Nanobody mutants against a bacterial DUF5069 domain-containing protein

The target, a DUF5069 domain-containing protein from bacteria: MVGLRGPREEVAGLVYFGRMVDKVRLERAGKLPEEYRANLGQAFDRACCEFLGVDYEKLRGRVGEGGTDEEILQWCEGEGRRRDAGERKIWSEYLSKRGWRDEMADRLIFRKKEAGWEGRGEIQTFFDYIDADEGRSW

The starting nanobody, numbered sequentially along its chain: EVQLVESGGGLVQPGGSLTLSCAASGFTFSDYYMAWYRQAPGKKRELVAYIYISGSTDYMKSVKGRFTISRDNAKNSVYLQMNSLRAEDTAVYYCAADFKYSFSQYWGQGTLVTVSS

The predicted pose of the binder on its target:
């Protein structure tokens, strides 16, 4: 999908943030597919906002004012919790592995079954699932 | 505001039956996967039953054939019919809402099911 980064792409060492911001940009432009709208502000969006200490609805408003990913992340630092490079790396490694041997794993198994992907052993995390579903290599 | 409110828990004898209900509000119910989880004392919360947006279902092995998850999109509700209950089914049961690209962020408060003679 044009304008939507995969969950692994980084902004200042932080995975997922760029994708979260892209979803807001696409939604405001009327270009976000309906199947993504239920996830706005939920799930990994919520996890990212909790890590940064920001409210999702305020972030949505800030994205609507324009600017670069970096400017929006700087706004998050002023609004919430400033996270150093070490914290971003630890959180990014954690988030990128959700679905692997954790409390989400059984749900990932069911999602793979729904997609006909029971035999795809390379899909081990929800980041893998998202990339596979959106036609990206990882 | 998203709310998930469970009901129907209680004390039941082994071999008995119980129906749990979960009333949902604050989101477009038909767009969500719904689930029941349970947590016994001292144990990890575990996924019990899962109902897809399509209405298809999946179950953990120990409850397959005994438990049935169903949904009613017109009533914004999901149900868990529990038959042939066993002592090991004793737990707090939680309703959860689940999104396509992640695990659910919303849980109900839970309803206690006790299976005891």
């Amino acid at each position: 999908m044009v304008g939507l980064r995969g969950p692994r792409e980084e902004v200042a060492g932080l995975v997922y943030f760029g994708r979260m911001v892209d979803k807001v940009r696409l939604e405001r432009a009327g270009k976000l597919p309906e199947e993504y709208r239920a996830n706005l502000g939920q799930a990994f969006d919520r996890a990212c906002c909790e890590f940064l200490g920001v409210d999702y609805e305020k972030l949505r408003g800030r994205v609507g004012e324009g600017g670069t990913d970096e400017e929006i992340l700087q706004w998050c630092e002023g609004e919430g919790r400033r996270r150093d490079a070490g914290e971003r790396k630890i959180w990014s490694e954690y988030l990128s592995k959700r679905g692997w041997r954790d409390e989400m794993a059984d749900r990932l198994i069911f999602r793979k079954k729904e997609a006909g992907w029971e035999g795809r052993g390379e899909i081990q995390t929800f980041f893998d699932y998202i990339d596979a579903d959106e036609g990206r290599s990882w | 505001e998203v709310q998930l409110v469970e009901s129907g828990g209680g004390l039941v004898q082994p071999g008995g039956s119980l129906t749990l209900s979960c009333a949902a509000s604050g989101f477009t119910f038909s767009d969500y996967y719904m689930a029941w989880y349970r947590q016994a004392p001292g144990k990890k919360r575990e996924l019990v039953a899962y109902i897809y947006i399509s209405g298809s279902t999946d179950y953990m092995k120990s409850v397959k054939g005994r438990f049935t998850i169903s949904r009613d999109n017109a009533k914004n509700s999901v149900y868990l019919q529990m038959n042939s209950l066993r002592a090991e089914d004793t737990a707090v049961y939680y309703c959860a809402a689940d999104f396509k690209y992640s695990f659910s962020q919303y849980w109900g408060q839970g309803t206690l099911v006790t299976v005891s003679s």

All structures and outcomes here are computed, so each verdict comes from a model's assessment of the interface and not from an experiment.

1. What does F103→P do in the binder's CDR3 loop? It is predicted to improve binding, and this mutant becomes the working design. Proline keeps the phenylalanine's contact with target M104 and its backbone hydrogen bond to R107, and also reaches target A43 and F44. Nearby, binder K100 settles against target Y129. The small, rigid ring may shape the loop to fit this nonpolar patch.

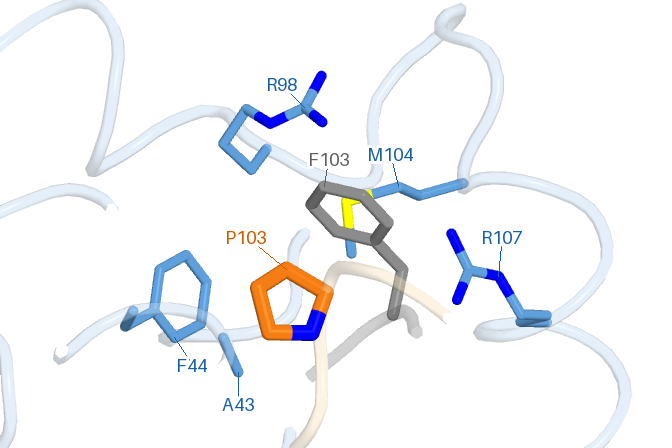
F103→P with target A43, F44, R98, M104 and R107, showing the old side chain in gray, the new one in orange and target residues in blue. These views use one predicted model apiece and draw its polar contacts as dashes; only those that persist from model to model count as bonds in the text.

2. How does D58→M fare in CDR2? By the model, the mutant is far less likely to bind. The aspartate lies against target F110 and forms a salt bridge with K113. Methionine could offer nonpolar contact but has no charge to pair with the lysine. That is a plausible cause, though the model cannot place this mutant reliably.

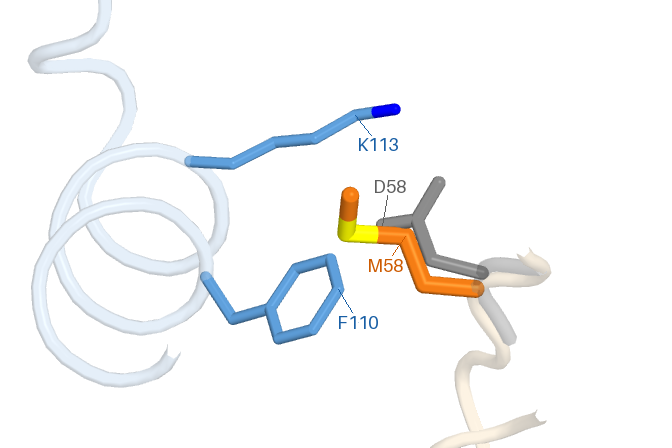
D58→M with target F110 and K113.

3. What follows from Y33→S in CDR1? Predicted binding is greatly impaired. The tyrosine rests against target R111 and E114 and hydrogen-bonds to E114. No dependable complex emerges with serine, which retains a hydroxyl but is probably too short to reach the glutamate or cover the same stretch of helix.

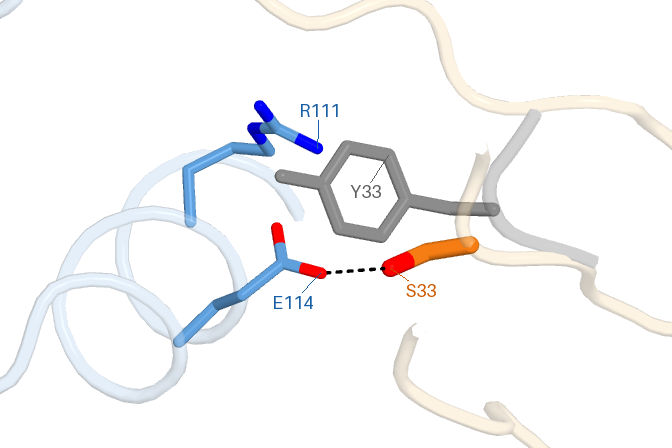
Y33→S with target R111 and E114.

4. What happens with K100→Q + Y106→D, both in CDR3? The pair is predicted to improve binding, and both mutations enter the working design. Binder position 106 trades a hydrogen bond to target Q42 for a salt bridge with R46. Binder K100 has a salt bridge to target D133, contact with Y129 and a backbone hydrogen bond to R111, whereas glutamine only grazes N39, R111 and D133. Elsewhere, binder M60 meets target D106, binder Q105 meets target M104, and binder P103 loses its bond to target R107. The new charge pair may outweigh the losses, but neither mutation is tested alone.

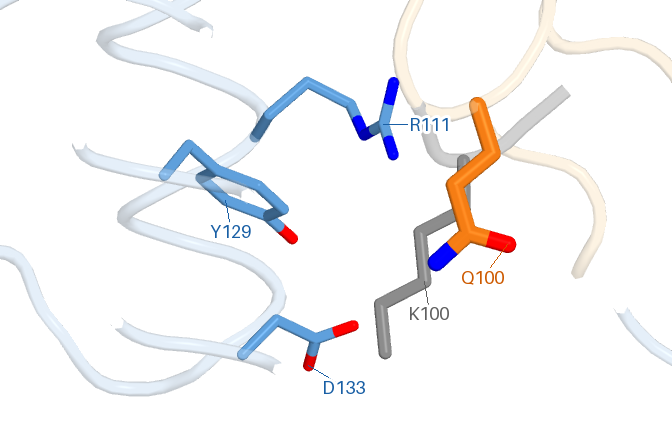
K100→Q with target R111, Y129 and D133.

5. Where does F99→H + D106→Y, also in CDR3, leave the binder? It is less likely to bind, by the model, so neither mutation is kept. Binder F99 touches target A38 and N39; histidine retains only N39 and adds a backbone hydrogen bond to R111. The restored tyrosine hydrogen-bonds to target Q42 and leans on Q42 and R46, but cannot form the salt bridge. Losing that charge pair could explain the result, although histidine may also contribute.

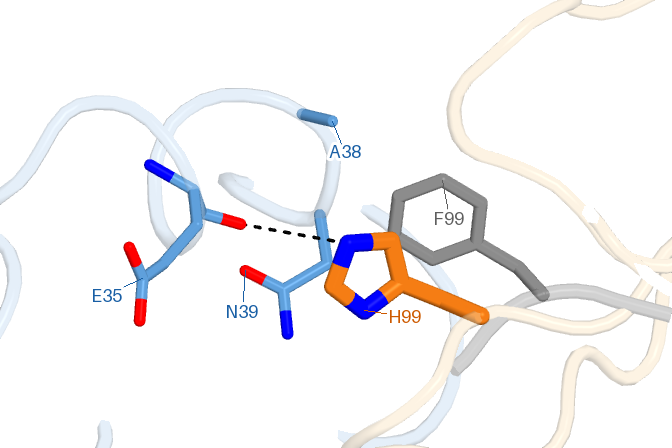
F99→H with target E35, A38 and N39.

6. What is the effect of D98→W near the start of CDR3? This mutation is predicted to impair binding. The aspartate forms salt bridges with target R107 and R111, while tryptophan keeps only the packing against R107. Binder Q105 gains a hydrogen bond to that arginine, apparently too little to replace a negative charge beside two positive ones.

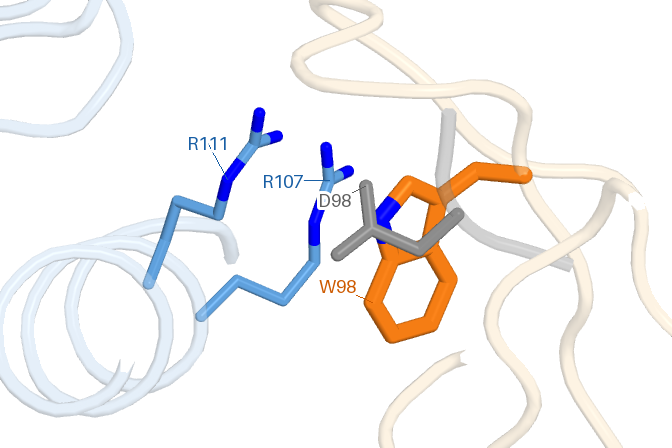
D98→W with target R107 and R111.

7. How does the model judge Y52→F in CDR2? It finds the mutant far less likely to bind. The ring still lies against target F110 and E114, but the hydrogen bond to the F110 backbone is gone. Binder Y101 gains contact with target F44, and binder M60 parts from target D106. The hydroxyl appears to matter, although these modest contact changes do not fully explain so large a drop.

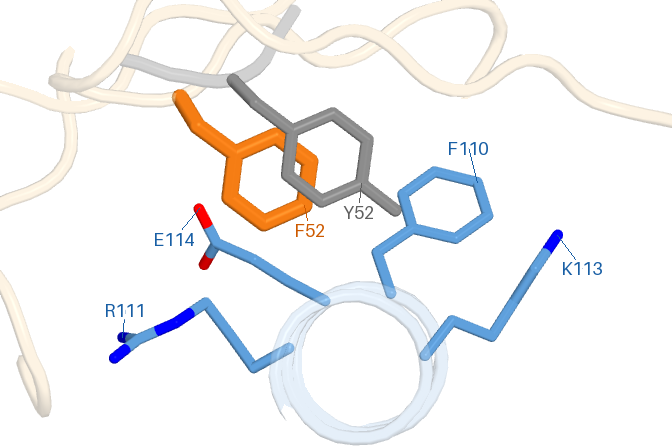
Y52→F with target F110, R111, K113 and E114.

8. What about Y52→H at the same position? The prediction is severely impaired binding, with no trustworthy arrangement of the two proteins. Histidine is aromatic and can form hydrogen bonds, but it is smaller and more polar than tyrosine. It may be unable to cover target F110 and E114 or carry a polar group as far.

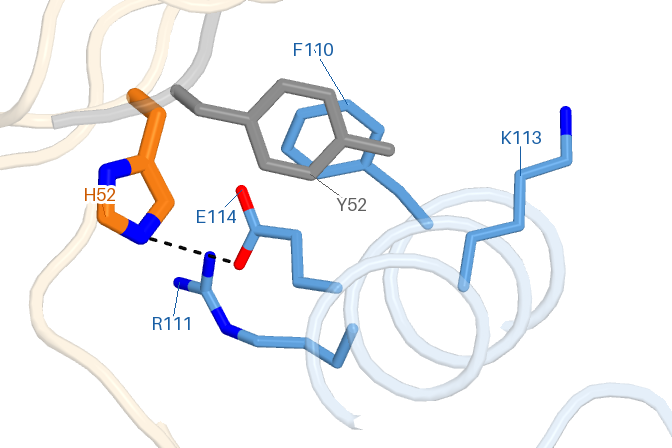
Y52→H with target F110, R111, K113 and E114.

9. What comes of P103→L in CDR3? The mutant is much less likely to bind, by the model. In the working design, proline touches target A43, F44 and L95, and its backbone hydrogen-bonds to R98. Leucine contacts target F44, R98, M104 and F126 without that bond, and binder M60 loses touch with target D106. Since phenylalanine also ranks below proline, loop shape probably matters more here than hydrophobic bulk.

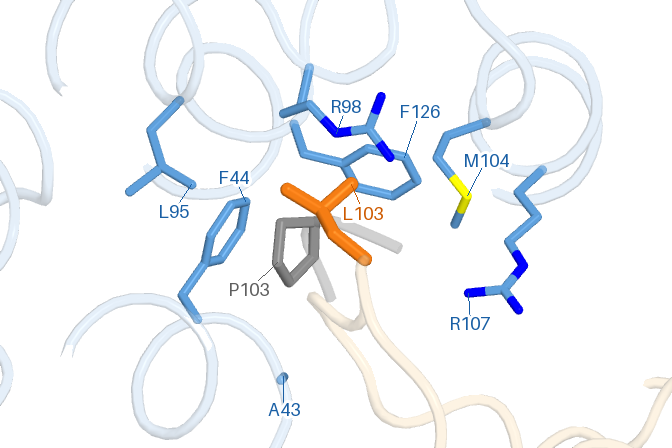
P103→L with target A43, F44, L95, R98, M104, R107 and F126.

10. How does S104→I, one residue further along, turn out? Predicted binding is essentially unchanged, and the working design keeps serine. Isoleucine gives up a backbone hydrogen bond to target R107 and sits against R46 and A47 instead, while binder Y101 picks up target F44. The gains and the loss seem roughly to cancel.

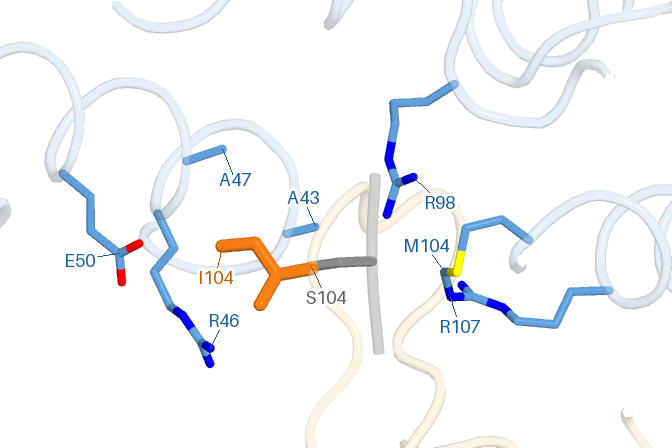
S104→I with target A43, R46, A47, E50, R98, M104 and R107.

11. What does Y33→D do in CDR1? It is predicted to impair binding sharply. The tyrosine's packing against target R111 and E114 and its hydrogen bond disappear, leaving a negative charge close to the negative E114. Binder Q100 gains contact with target R111, but binder M60, F99 and Q105 lose contacts. Repulsion may contribute, yet neutral serine also fares badly, suggesting that the missing tyrosine is the shared problem.

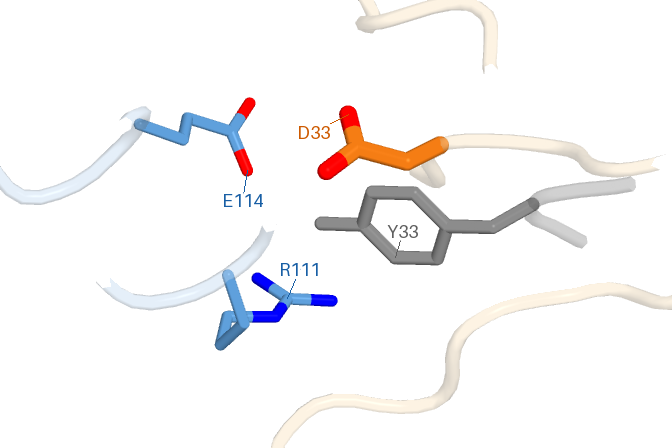
Y33→D with target R111 and E114.

12. How does Y52→L in CDR2 compare with the working design? By the model it is far less likely to bind, and its position on the target is uncertain. Leucine is hydrophobic but has neither the flat ring that meets target F110 and E114 nor a hydroxyl. Taken with phenylalanine and histidine, it suggests that this site prefers tyrosine's particular combination of the two.

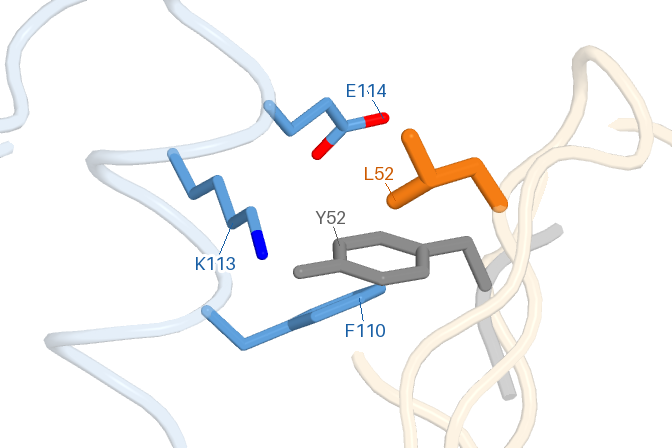
Y52→L with target F110, K113 and E114.

13. What happens when D58→K reverses a charge in CDR2? Binding is predicted to be heavily impaired, and the model settles on no reliable complex. The salt bridge to target K113 is no longer possible, and the two lysines might repel. Because uncharged methionine is also very costly, loss of the acid is the simplest explanation for both.

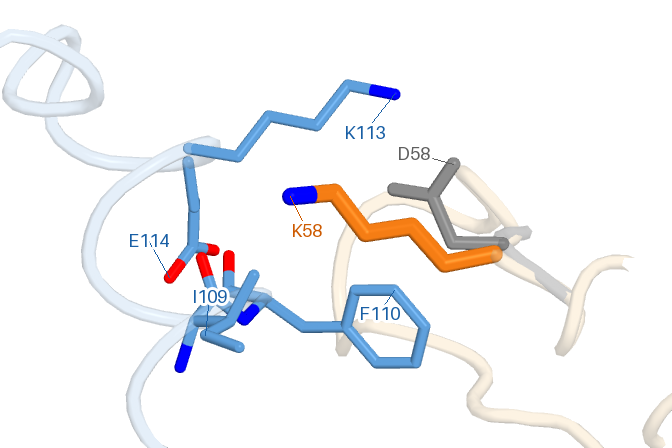
D58→K laid onto the earlier design's pose, with target I109, F110, K113 and E114.

14. What results from Y52→P + D98→E, spanning CDR2 and CDR3? The model rates this mutant far less likely to bind and offers no credible contacts to inspect. Proline removes the tyrosine from target F110 and E114, while glutamate keeps the charge that pairs with target R107 and R111 on a longer side chain. The other mutations at binder position 52 make proline the likelier cause, but the effect of glutamate alone is unknown.

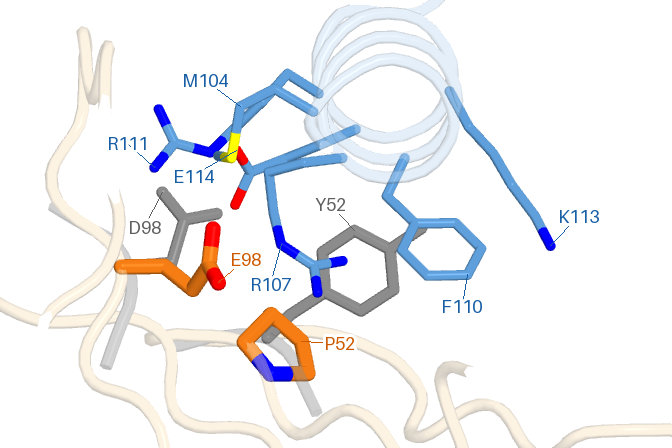
Y52→P + D98→E with target M104, R107, F110, R111, K113 and E114.

15. How does S102→R + D106→N fare in CDR3? Together the mutations are predicted to impair binding greatly, leaving the mutant without a well-defined placement. Binder S102 touches target A43 and makes a backbone hydrogen bond to R107, so arginine would bring bulk and positive charge near another arginine. Asparagine cannot keep the salt bridge to target R46. Either mutation, or both, could be responsible.

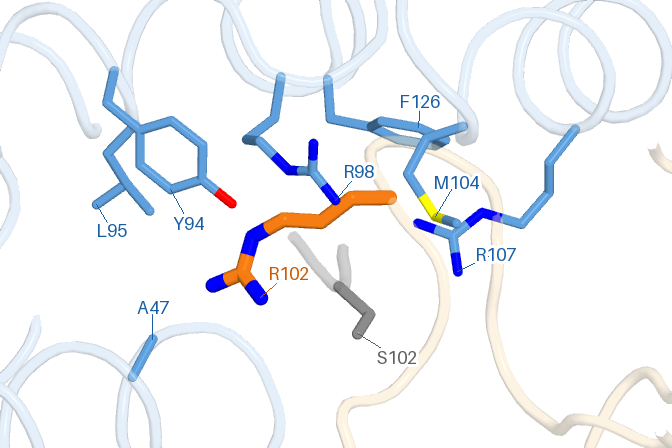
S102→R laid onto the earlier design's pose, with target A47, Y94, L95, R98, M104, R107 and F126.

16. What is the effect of F99→L in CDR3? It is predicted to improve binding greatly, and the mutant becomes the working design. Leucine keeps the contacts with target A38 and N39 and adds a backbone hydrogen bond to R111. Binder D31 now meets target A38, and binder Q100 both touches and hydrogen-bonds to target Y129. A smaller nonpolar side chain may let the loop seat more closely. Meanwhile, binder L47 and M60 leave target D106, and binder Y52 loses its hydrogen bond to the target's F110 backbone, so that bond alone seems not to explain the preference for tyrosine.

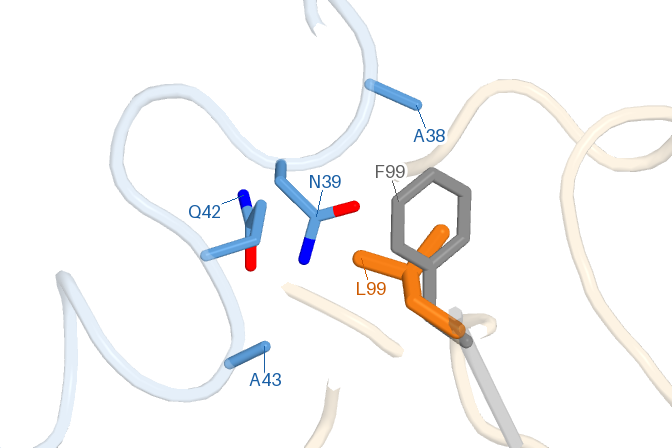
F99→L with target A38, N39, Q42 and A43.

The best design overall carries F99→L + K100→Q + F103→P + Y106→D and, by the model, is far more likely to bind than the starting nanobody, with a confidently predicted interface.

Its sequence is: EVQLVESGGGLVQPGGSLTLSCAASGFTFSDYYMAWYRQAPGKKRELVAYIYISGSTDYMKSVKGRFTISRDNAKNSVYLQMNSLRAEDTAVYYCAADLQYSPSQDWGQGTLVTVSS

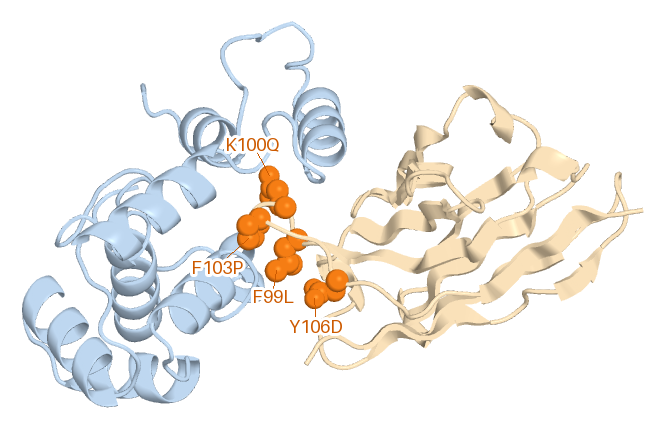
The whole final complex, with the target in pale blue, the binder in pale orange and the side chains that differ from the start as orange spheres.

Against this target, the predictions favor a binder that meets the helix bearing R107, F110, R111, K113 and E114 with tyrosines and acids. Binder Y33 covers target R111 and E114, binder Y52 covers target F110 and E114, and binder L47 and Y50, neither of them varied, add contact with F110. Aspartates supply the matching charges, with binder D58 facing target K113 and binder D98 facing target R107 and R111.

In the rest of CDR3, the predictions favor leucine at 99 beside target A38 and N39, and proline at 103 against target A43 and F44. Binder Q100 and D106 are favored as a pair, the first hydrogen-bonding to target Y129 and D133 and the second forming a salt bridge with target R46. The unchanged binder Y101 and Q105 extend the interface around target D133 and M104, respectively, while binder position 104 accepts either serine or isoleucine. The predictions argue against replacing the binder's tyrosines at 33 and 52, even with phenylalanine at 52, against removing the negative charge at 58 or 98, and against bulky side chains at 103.